Target sequence, a Tyr recombinase domain-containing protein from Achromobacter: MSEVLQVVQHIDEHFNAIWRNYFEVAFFTGVRPSEQIALQWPRVDLSREQIRIDRALVRRHNKATKTYKSRDVDLQGPALEAIRRQRQLTFEPGGHVFLNPETGKPFVDTADAVRKVLRPTLAALGIREAALYAEHLPPPEA

Starting binder, a 91-residue minibinder: DDEEQEKKLKKAIKKIRKHANKKGIPFRFVNRLVDALEEDSGKGYDYDELAKKFLKALDKSNKDFLEAIKKFLKENYPKGYKKFLKDEKIQ

The predicted pose of the binder on its target:
């Protein structure tokens, strides 16, 4: 619990709002990273406080494909507020919810979030990565 | 030469995006500005100075980022202004 708050605060202070919102959604919804980078605004229903997960980016150079059953995921407090803030930054009709802050374009893989943001943050805070996977993030995809 | 100017442009764009991300400026505005700058690779621009002036103009804006970008381009980068207006009409 406090580790998640420390991570989010550190990211807000040392990176930017895009990355803060990204990790709040990740921590409080538990969606897979490949699903999160594929998420588009038409799948976000703020009146129901839900997102529809119906696609994932399958390979580094491939566009996202629909390869599994869709599901609705509730947006609880921190995730809901993160999505509301994200809308102010990236909303366009049919656009992606999360854009790469270095390129302004959709992510092409999940590496930036982990290598550039999460791992440096955990190192700075002395937090073990395995603890987050056990309680706050889904297991790495196979 | 053109290669050196392109490197300076990329560096300026990196500065612009980093500042815009910190300030929470909507991506649609920053992306349109970057598109306008990238389509005009004209020689003679001081991209470092252009980036500094743009970031100062954004800091003074009252959250009307589109108007701040238009005013900046009209005053400092007229070739980019014309290209920016073309992209705005598409949006």
């Amino acid at each position: 619990m406090s580790e998640v708050l420390q991570v989010v605060q550190h990211i807000d202070e040392h990176f930017n709002a895009i990355w803060r919102n990204y990790f709040e959604v990740a921590f409080f919804t538990g969606v897979r990273p490949s699903e999160q980078i594929a998420l588009q605004w038409p799948r976000v229903d703020l009146s129901r406080e839900q997102i529809r997960i119906d696609r994932a980016l399958v390979r580094r150079h491939n566009k996202a494909t629909k390869t599994y059953k869709s599901r609705d995921v509730d947006l609880q407090g921190p995730a809901l507020e993160a999505i509301r803030r994200q809308r102010q930054l990236t909303f366009e009709p049919g656009g992606h919810v999360f854009l790469n802050p270095e390129t302004g374009k959709p992510f092409v893989d999940t590496a930036d979030a982990v290598r550039k943001v999460l791992r440096p943050t955990l190192a700075a805070l002395g937090i073990r990565e395995a603890a987050l996977y056990a309680e706050h993030l889904p297991p790495p995809e196979a | 030469d053109d290669e050196e100017q392109e490197k300076k442009l990329k560096k300026a764009i990196k500065k612009i995006r980093k500042h815009a991300n910190k300030k929470g400026i909507p991506f649609r505005f920053v992306n349109r500005l970057v598109d306008a700058l990238e389509e005009d690779s004209g020689k003679g621009y001081d991209y470092d100075e252009l980036a500094k002036k743009f970031l100062k103009a954004l800091d003074k804006s009252n959250k009307d980022f589109l108007e701040a970008i238009k005013k900046f381009l009209k005053e400092n980068y007229p070739k980019g202004y014309k290209k920016f207006l073309k992209d705005e009409k598409i949006q």

The site combined helical target residues (I18, L89, T90) with loop residues (N16, E92, L99, P101, T103, G104), and the binder met it with its first two helices. All structures and effects were predicted computationally rather than measured, and real binding may differ. Each round mutated the parent sequence, meaning the best design up to that point.

## Round 1: P26→K

Binder P26, in the loop before helix 2, grazed target Q88 and L89. Introduced into the binder, P26→K left the predicted affinity about the same, and the parent sequence was kept. The lysine formed a hydrogen bond to the Q88 backbone, which apparently added little.

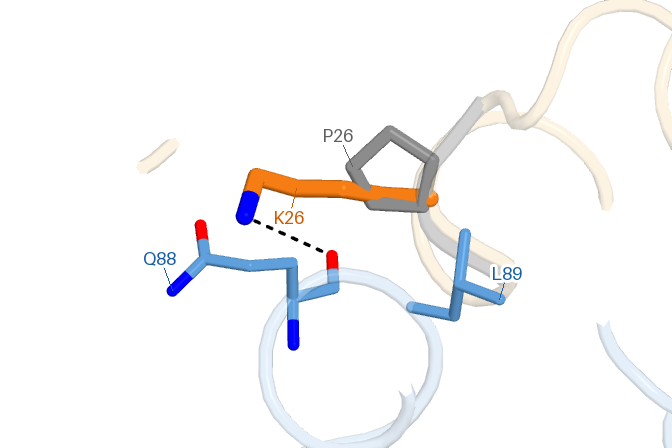
P26→K beside target Q88 and L89, with the old side chain in gray, the new one in orange and target residues in blue. Here and below, any dashes link polar atoms that lie close in one sampled model; the text follows the consensus of the predictions, so the two can differ.

## Round 2: R17→Q and F27→L

Binder R17, in helix 1, rested on target T103 and hydrogen-bonded to its backbone. F27, in helix 2, packed against target I18, L89, T90, L99, P101 and G104 and shared a backbone hydrogen bond with L89. With R17→Q and F27→L, predicted affinity fell sharply, and the pair was discarded. The binder could no longer be placed reliably, and the two effects could not be separated.

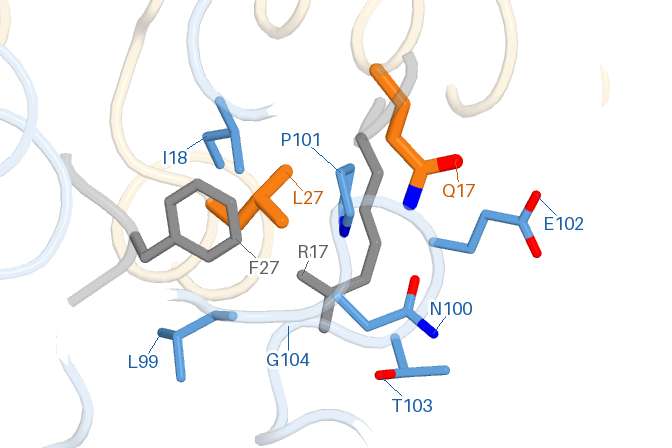
R17→Q and F27→L with target I18 and L99 through G104.

## Round 3: D59→E and G80→Y

Neither binder D59 (helix 3) nor G80 (helix 5) made steady contact with the target. Together, D59→E and G80→Y were predicted to stabilize the complex, and the variant became the parent sequence. Both positions stayed off the interface, while binder N31 lost its packing on target G104. Glutamate and tyrosine suit helices better than the residues they replaced, so one or both may have steadied the fold.

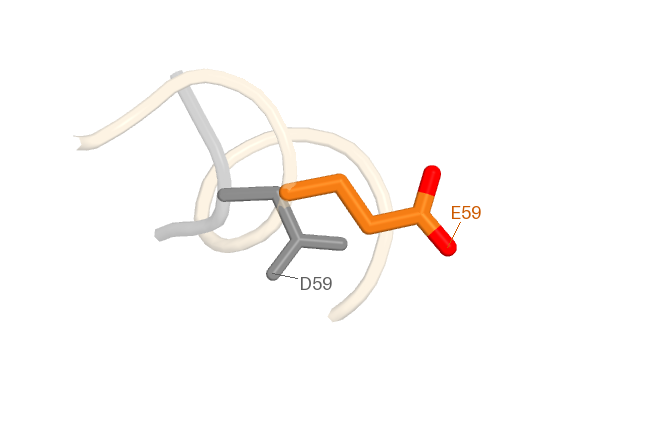
D59→E, with no target residue close enough to draw.

## Round 4: K22→E and R28→F

Binder K22, in helix 1, had no steady target contact, and R28, in helix 2, lay against target E92. K22→E with R28→F gave a far weaker predicted affinity and was not retained. F28 still packed on E92, and E22 found no partner. Removing two positive charges near an acidic site was a plausible cause, though neither mutation was tested alone.

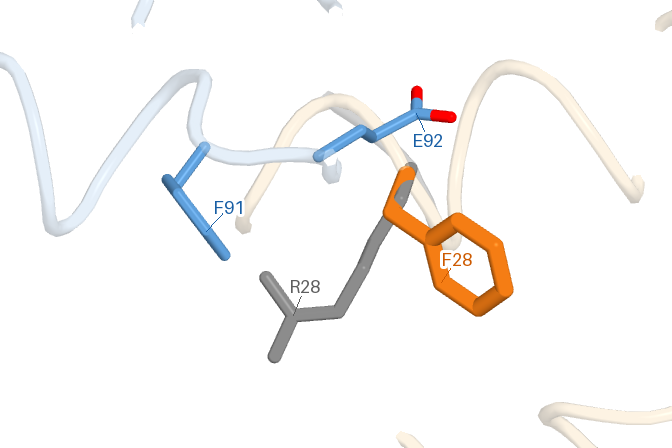
R28→F with target F91 and E92.

## Round 5: I25→V and F27→I

Binder loop residue I25 brushed target L89, while F27 covered the hydrophobic patch around L99. When the binder was modified through I25→V and F27→I, its predicted affinity held steady, and the parent sequence stood. I27 kept the L89 backbone bond and packed on target I18, T90, L99 and G104. Binder N31 regained its packing on G104, and N21 lost its packing on I18. An aromatic ring thus seemed dispensable at position 27.

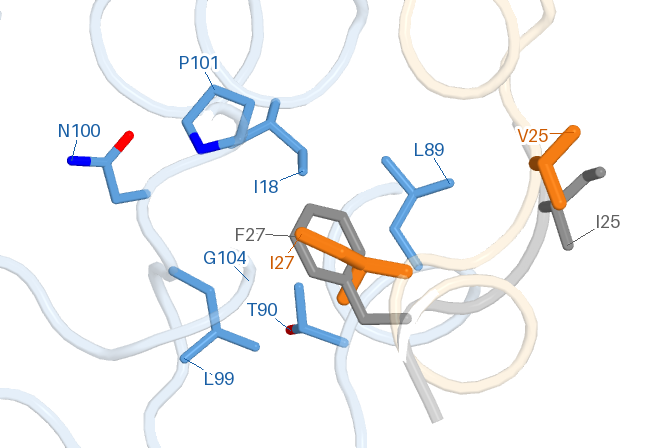
I25→V and F27→I with target I18, L89, T90, L99, P101 and G104.

## Round 6: D64→K

Binder D64, in helix 4, had no steady contact with the target. D64→K was predicted to stabilize the complex greatly and was carried forward. K64 also stayed off the interface, but binder R32 gained a salt bridge to target E92, and binder I90 packed on target F91. Packing of binder N21 on P101 and F27 on L89 was lost. The charge reversal probably acted indirectly, through the binder's fold or overall charge.

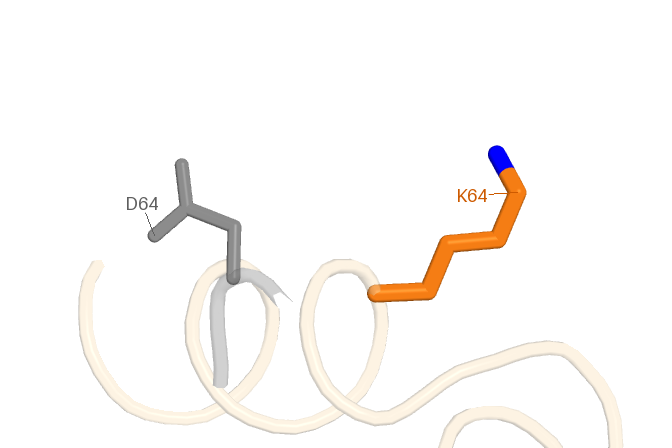
D64→K, with the old binder laid onto the new pose and no target residue close enough to draw.

## Round 7: R32→H

Binder R32, in helix 2, formed the salt bridge to target E92. Introducing R32→H compromised the predicted affinity, and arginine was kept. Histidine made no steady target contact, probably because it is shorter and mostly uncharged at neutral pH.

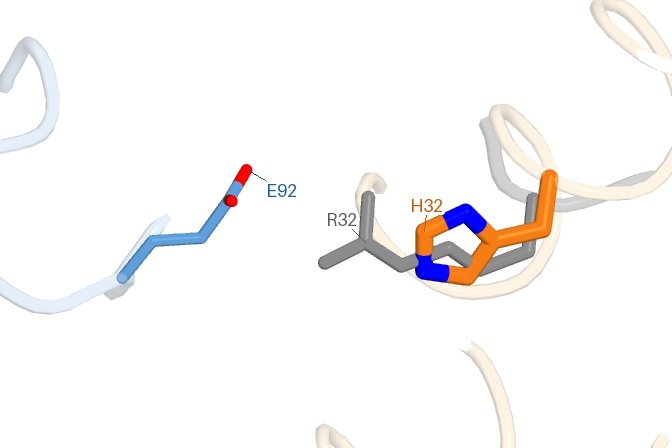
R32→H with target E92.

## Round 8: P26→D and R32→Q

Binder P26 lightly touched target Q88 and L89, and R32 paired with E92. With P26→D and R32→Q, predicted affinity dropped steeply, and both were set aside. Q32 lost the salt bridge, and D26 packed on L89. New contacts from binder N21 to target N16 and P101, and from K22 to the E13 backbone, did not compensate. The lost ion pair probably contributed, and an acid against leucine may have added to the cost.

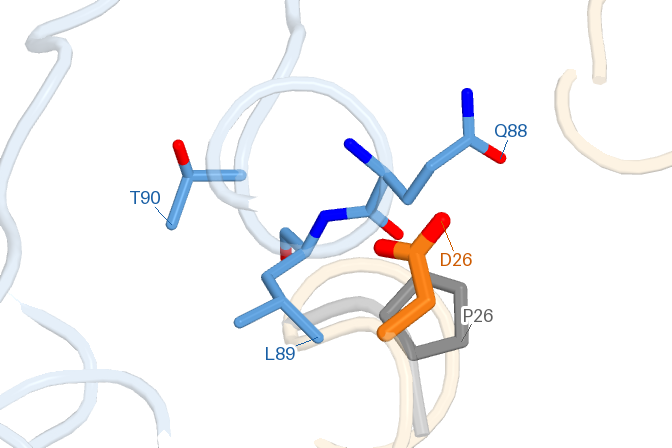
P26→D with target Q88, L89 and T90.

## Round 9: R17→K

Binder R17 packed on target T103 and hydrogen-bonded to its backbone. R17→K was predicted to destabilize the complex severely and was not adopted. Lysine kept both contacts and the charge, so these did not explain the loss. Arginine's longer reach or flat guanidinium group may have mattered.

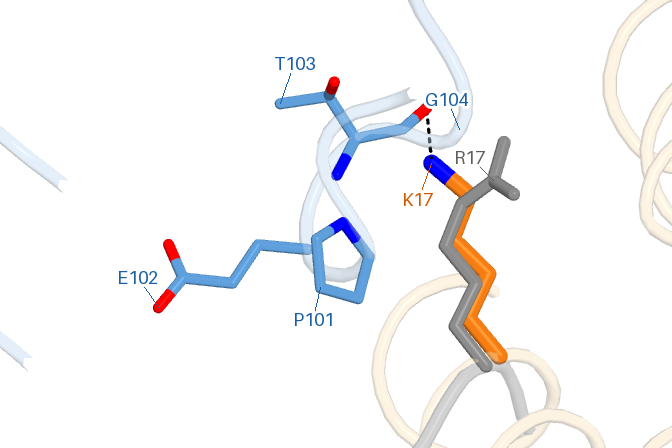
R17→K with target P101, E102, T103 and G104.

## Round 10: N31→F

Binder N31, in helix 2, sat against target G104 and hydrogen-bonded to its backbone. N31→F gave a much lower predicted affinity and was discarded. No dependable binding arrangement emerged. Phenylalanine cannot make the side-chain hydrogen bond and was probably too bulky for so close an approach to the target's backbone.

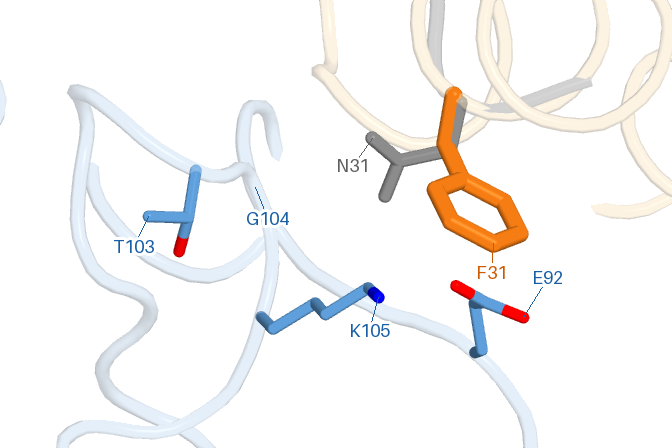
N31→F laid onto the earlier design's pose, with target E92, T103, G104 and K105.

## Round 11: I25→Y

Binder I25 made only slight contact with target L89. After I25→Y, predicted affinity fell sharply, and the parent sequence was unchanged. Tyrosine likewise only grazed L89. Binder N21 gained packing on target N16 and P101, but the R32 salt bridge to E92 and the I90 packing on F91 disappeared. The larger ring may have disturbed the binder's own packing and shifted its contacts.

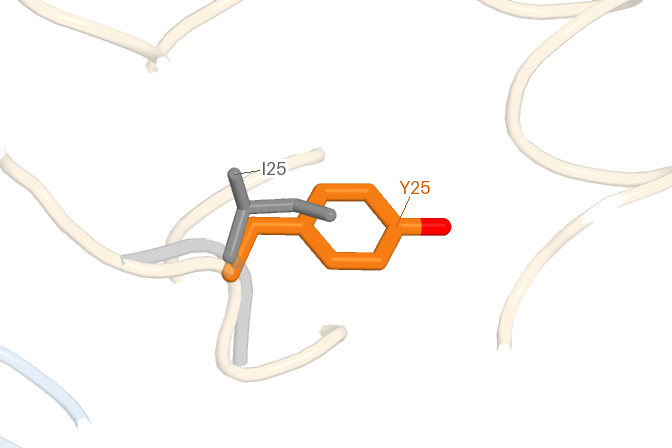
I25→Y, with no target residue close enough to draw.

## Round 12: R32→K

Binder R32 was paired with target E92. R32→K was predicted to leave the stability of the complex essentially unchanged, and the parent sequence was retained. Lysine preserved the salt bridge. Taken with the histidine and glutamine variants, this suggested that a long, positively charged side chain was what counted here.

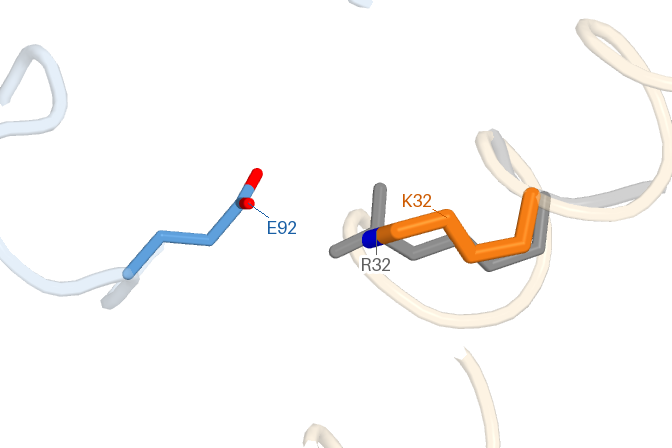
R32→K with target E92.

## Round 13: N31→T and I90→F

Binder N31 bonded to the target G104 backbone, and I90, in the C-terminal loop, packed on target F91 and P93. Introduced together, N31→T and I90→F reduced the predicted affinity and were dropped. F90 kept both contacts, whereas T31 lost the hydrogen bond and only skimmed G104. This pointed to position 31, although the mutations were not separated.

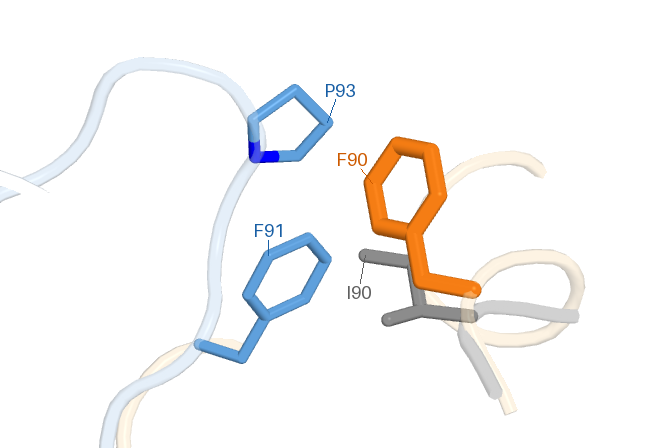
I90→F with target F91 and P93.

## Round 14: N31→D

The amide of binder N31 lay against target G104, within hydrogen-bonding reach of its backbone. With N31→D, predicted affinity fell steeply, and asparagine was kept. Aspartate lost the G104 contacts and placed a negative charge near target E92. Since the two side chains are nearly the same size, the likely causes were repulsion and the loss of a hydrogen-bond donor.

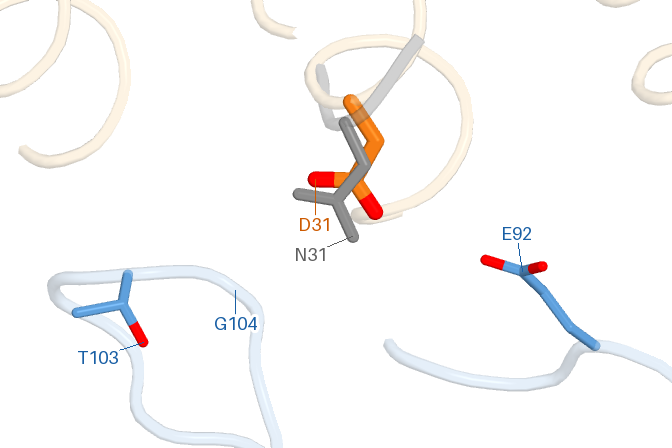
N31→D with target E92, T103 and G104.

## Round 15: N21→Y

Binder N21, in helix 1, hydrogen-bonded to the backbone of target P101. N21→Y was predicted to destabilize the complex and was not carried forward. Tyrosine packed on target I18 and P101 without that bond, and binder F27 regained its packing on L89. The added packing apparently did not make up for losing a compact polar residue.

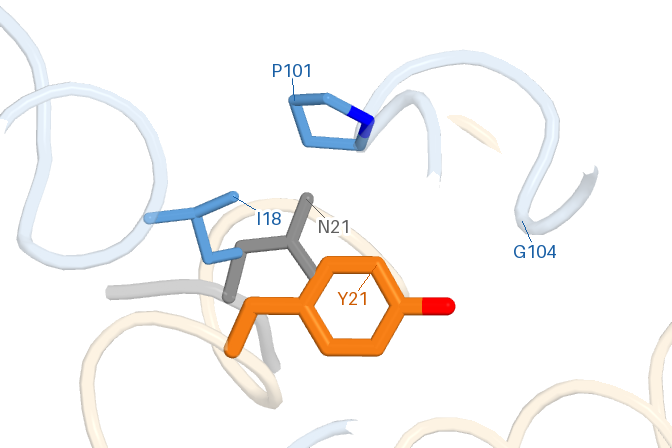
N21→Y with target I18, P101 and G104.

## Round 16: F27→V

Binder F27 packed on target I18, T90, L99, P101 and G104 and shared a backbone bond with L89. F27→V improved the predicted affinity, and the variant became the parent sequence. Valine kept the backbone bond but packed only on L99 and G104. Binder N21 gained packing on target N16, and K22 bonded to the E13 backbone. The smaller side chain may have let helix 1 settle closer.

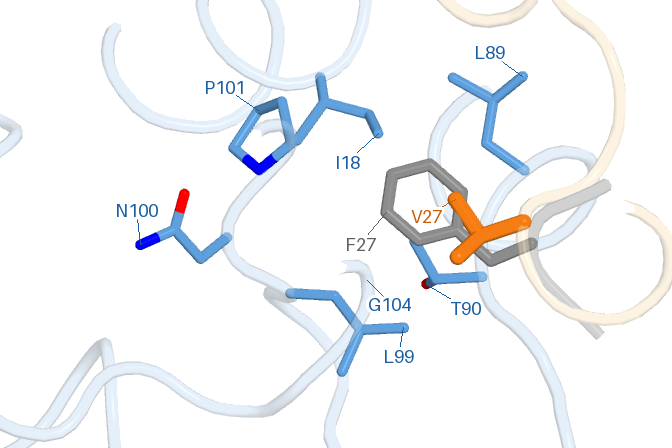
F27→V with target I18, L89, T90, L99, P101 and G104.

## Round 17: N21→Y beside V27

Binder N21 now packed on target N16 as well as bonding to the P101 backbone. When N21→Y was made in this background, predicted affinity fell, and the parent sequence was kept. Tyrosine retained a backbone bond to P101 and packed on it, but lost N16. Because this substitution was unfavorable both with and without the bond, its bulk was the likelier problem.

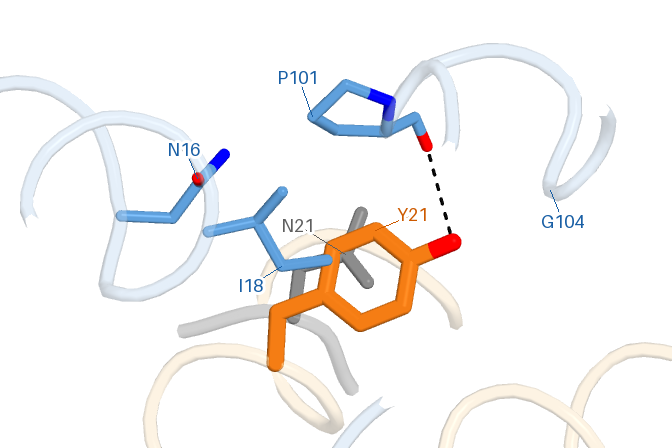
N21→Y with target N16, I18, P101 and G104.

## Round 18: R17→Q and N21→R

Binder R17 engaged target T103, and N21 engaged N16 and P101. R17→Q with N21→R was predicted to destabilize the complex severely, and the pair was discarded. The binder's placement became uncertain. Changing both residues probably loosened helix 1 from the target loop, and an arginine one turn along did not stand in for R17.

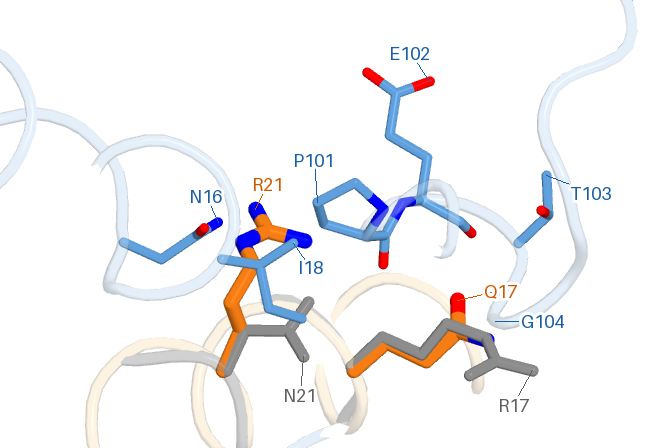
R17→Q and N21→R laid onto the earlier design's pose, with target N16, I18 and P101 through G104.

## Round 19: R17→Q

Binder R17 rested on target T103 and bonded to its backbone. Introduced alone, R17→Q gave a far weaker predicted affinity and was not retained. Glutamine lost T103 and merely brushed target R52, and binder D87 no longer lay near target E92, suggesting a shifted pose. This mutation may therefore have been enough to explain the losses in rounds 2 and 18.

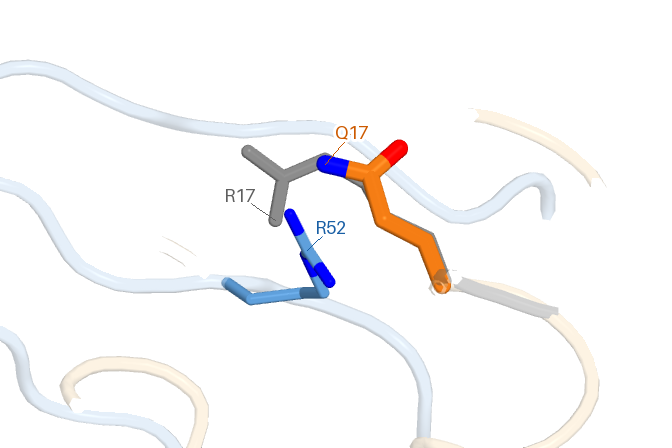
R17→Q with target R52, the old binder laid onto the new pose.

## The final design

The best design came from round 16 and carried F27→V, D59→E, D64→K and G80→Y: DDEEQEKKLKKAIKKIRKHANKKGIPVRFVNRLVDALEEDSGKGYDYDELAKKFLKALEKSNKKFLEAIKKFLKENYPKYYKKFLKDEKIQ

Its predicted binding was far stronger than that of the starting binder, and its interface was modelled with confidence. Only one of the four mutations touched the target.

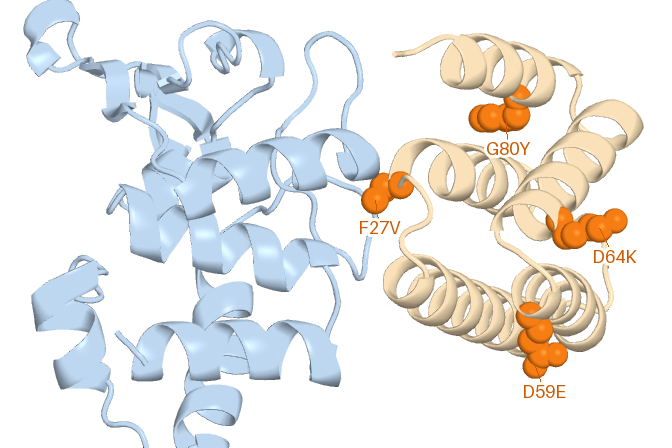
The whole final complex, with the target in pale blue, the binder in pale orange and side chains that differ from the start as orange spheres.

The predictions favored a binder that held the backbone of the target's P101 to G104 loop with three polar residues: arginine at 17 for T103, asparagine at 21 for P101 and asparagine at 31 for G104. At position 27, they favored a small, branched hydrophobic side chain against L99, with the main chain bonded to L89. Target E92 was best met by arginine or lysine at 32, with R28 alongside. Binder K22 bonding to target E13, I90 packing on F91 and P93, and Q91 bonding to R87 completed the interface, though none was tested alone. Away from the site, lysine at 64 and the pairing of E59 with Y80 were favored.

The predictions disfavored replacing R17, even with lysine, placing bulky aromatics at 21, 25 or 31, removing the positive charge at 32, and putting an acid at 31 near target E92. Additional contacts did not by themselves signal better predicted binding.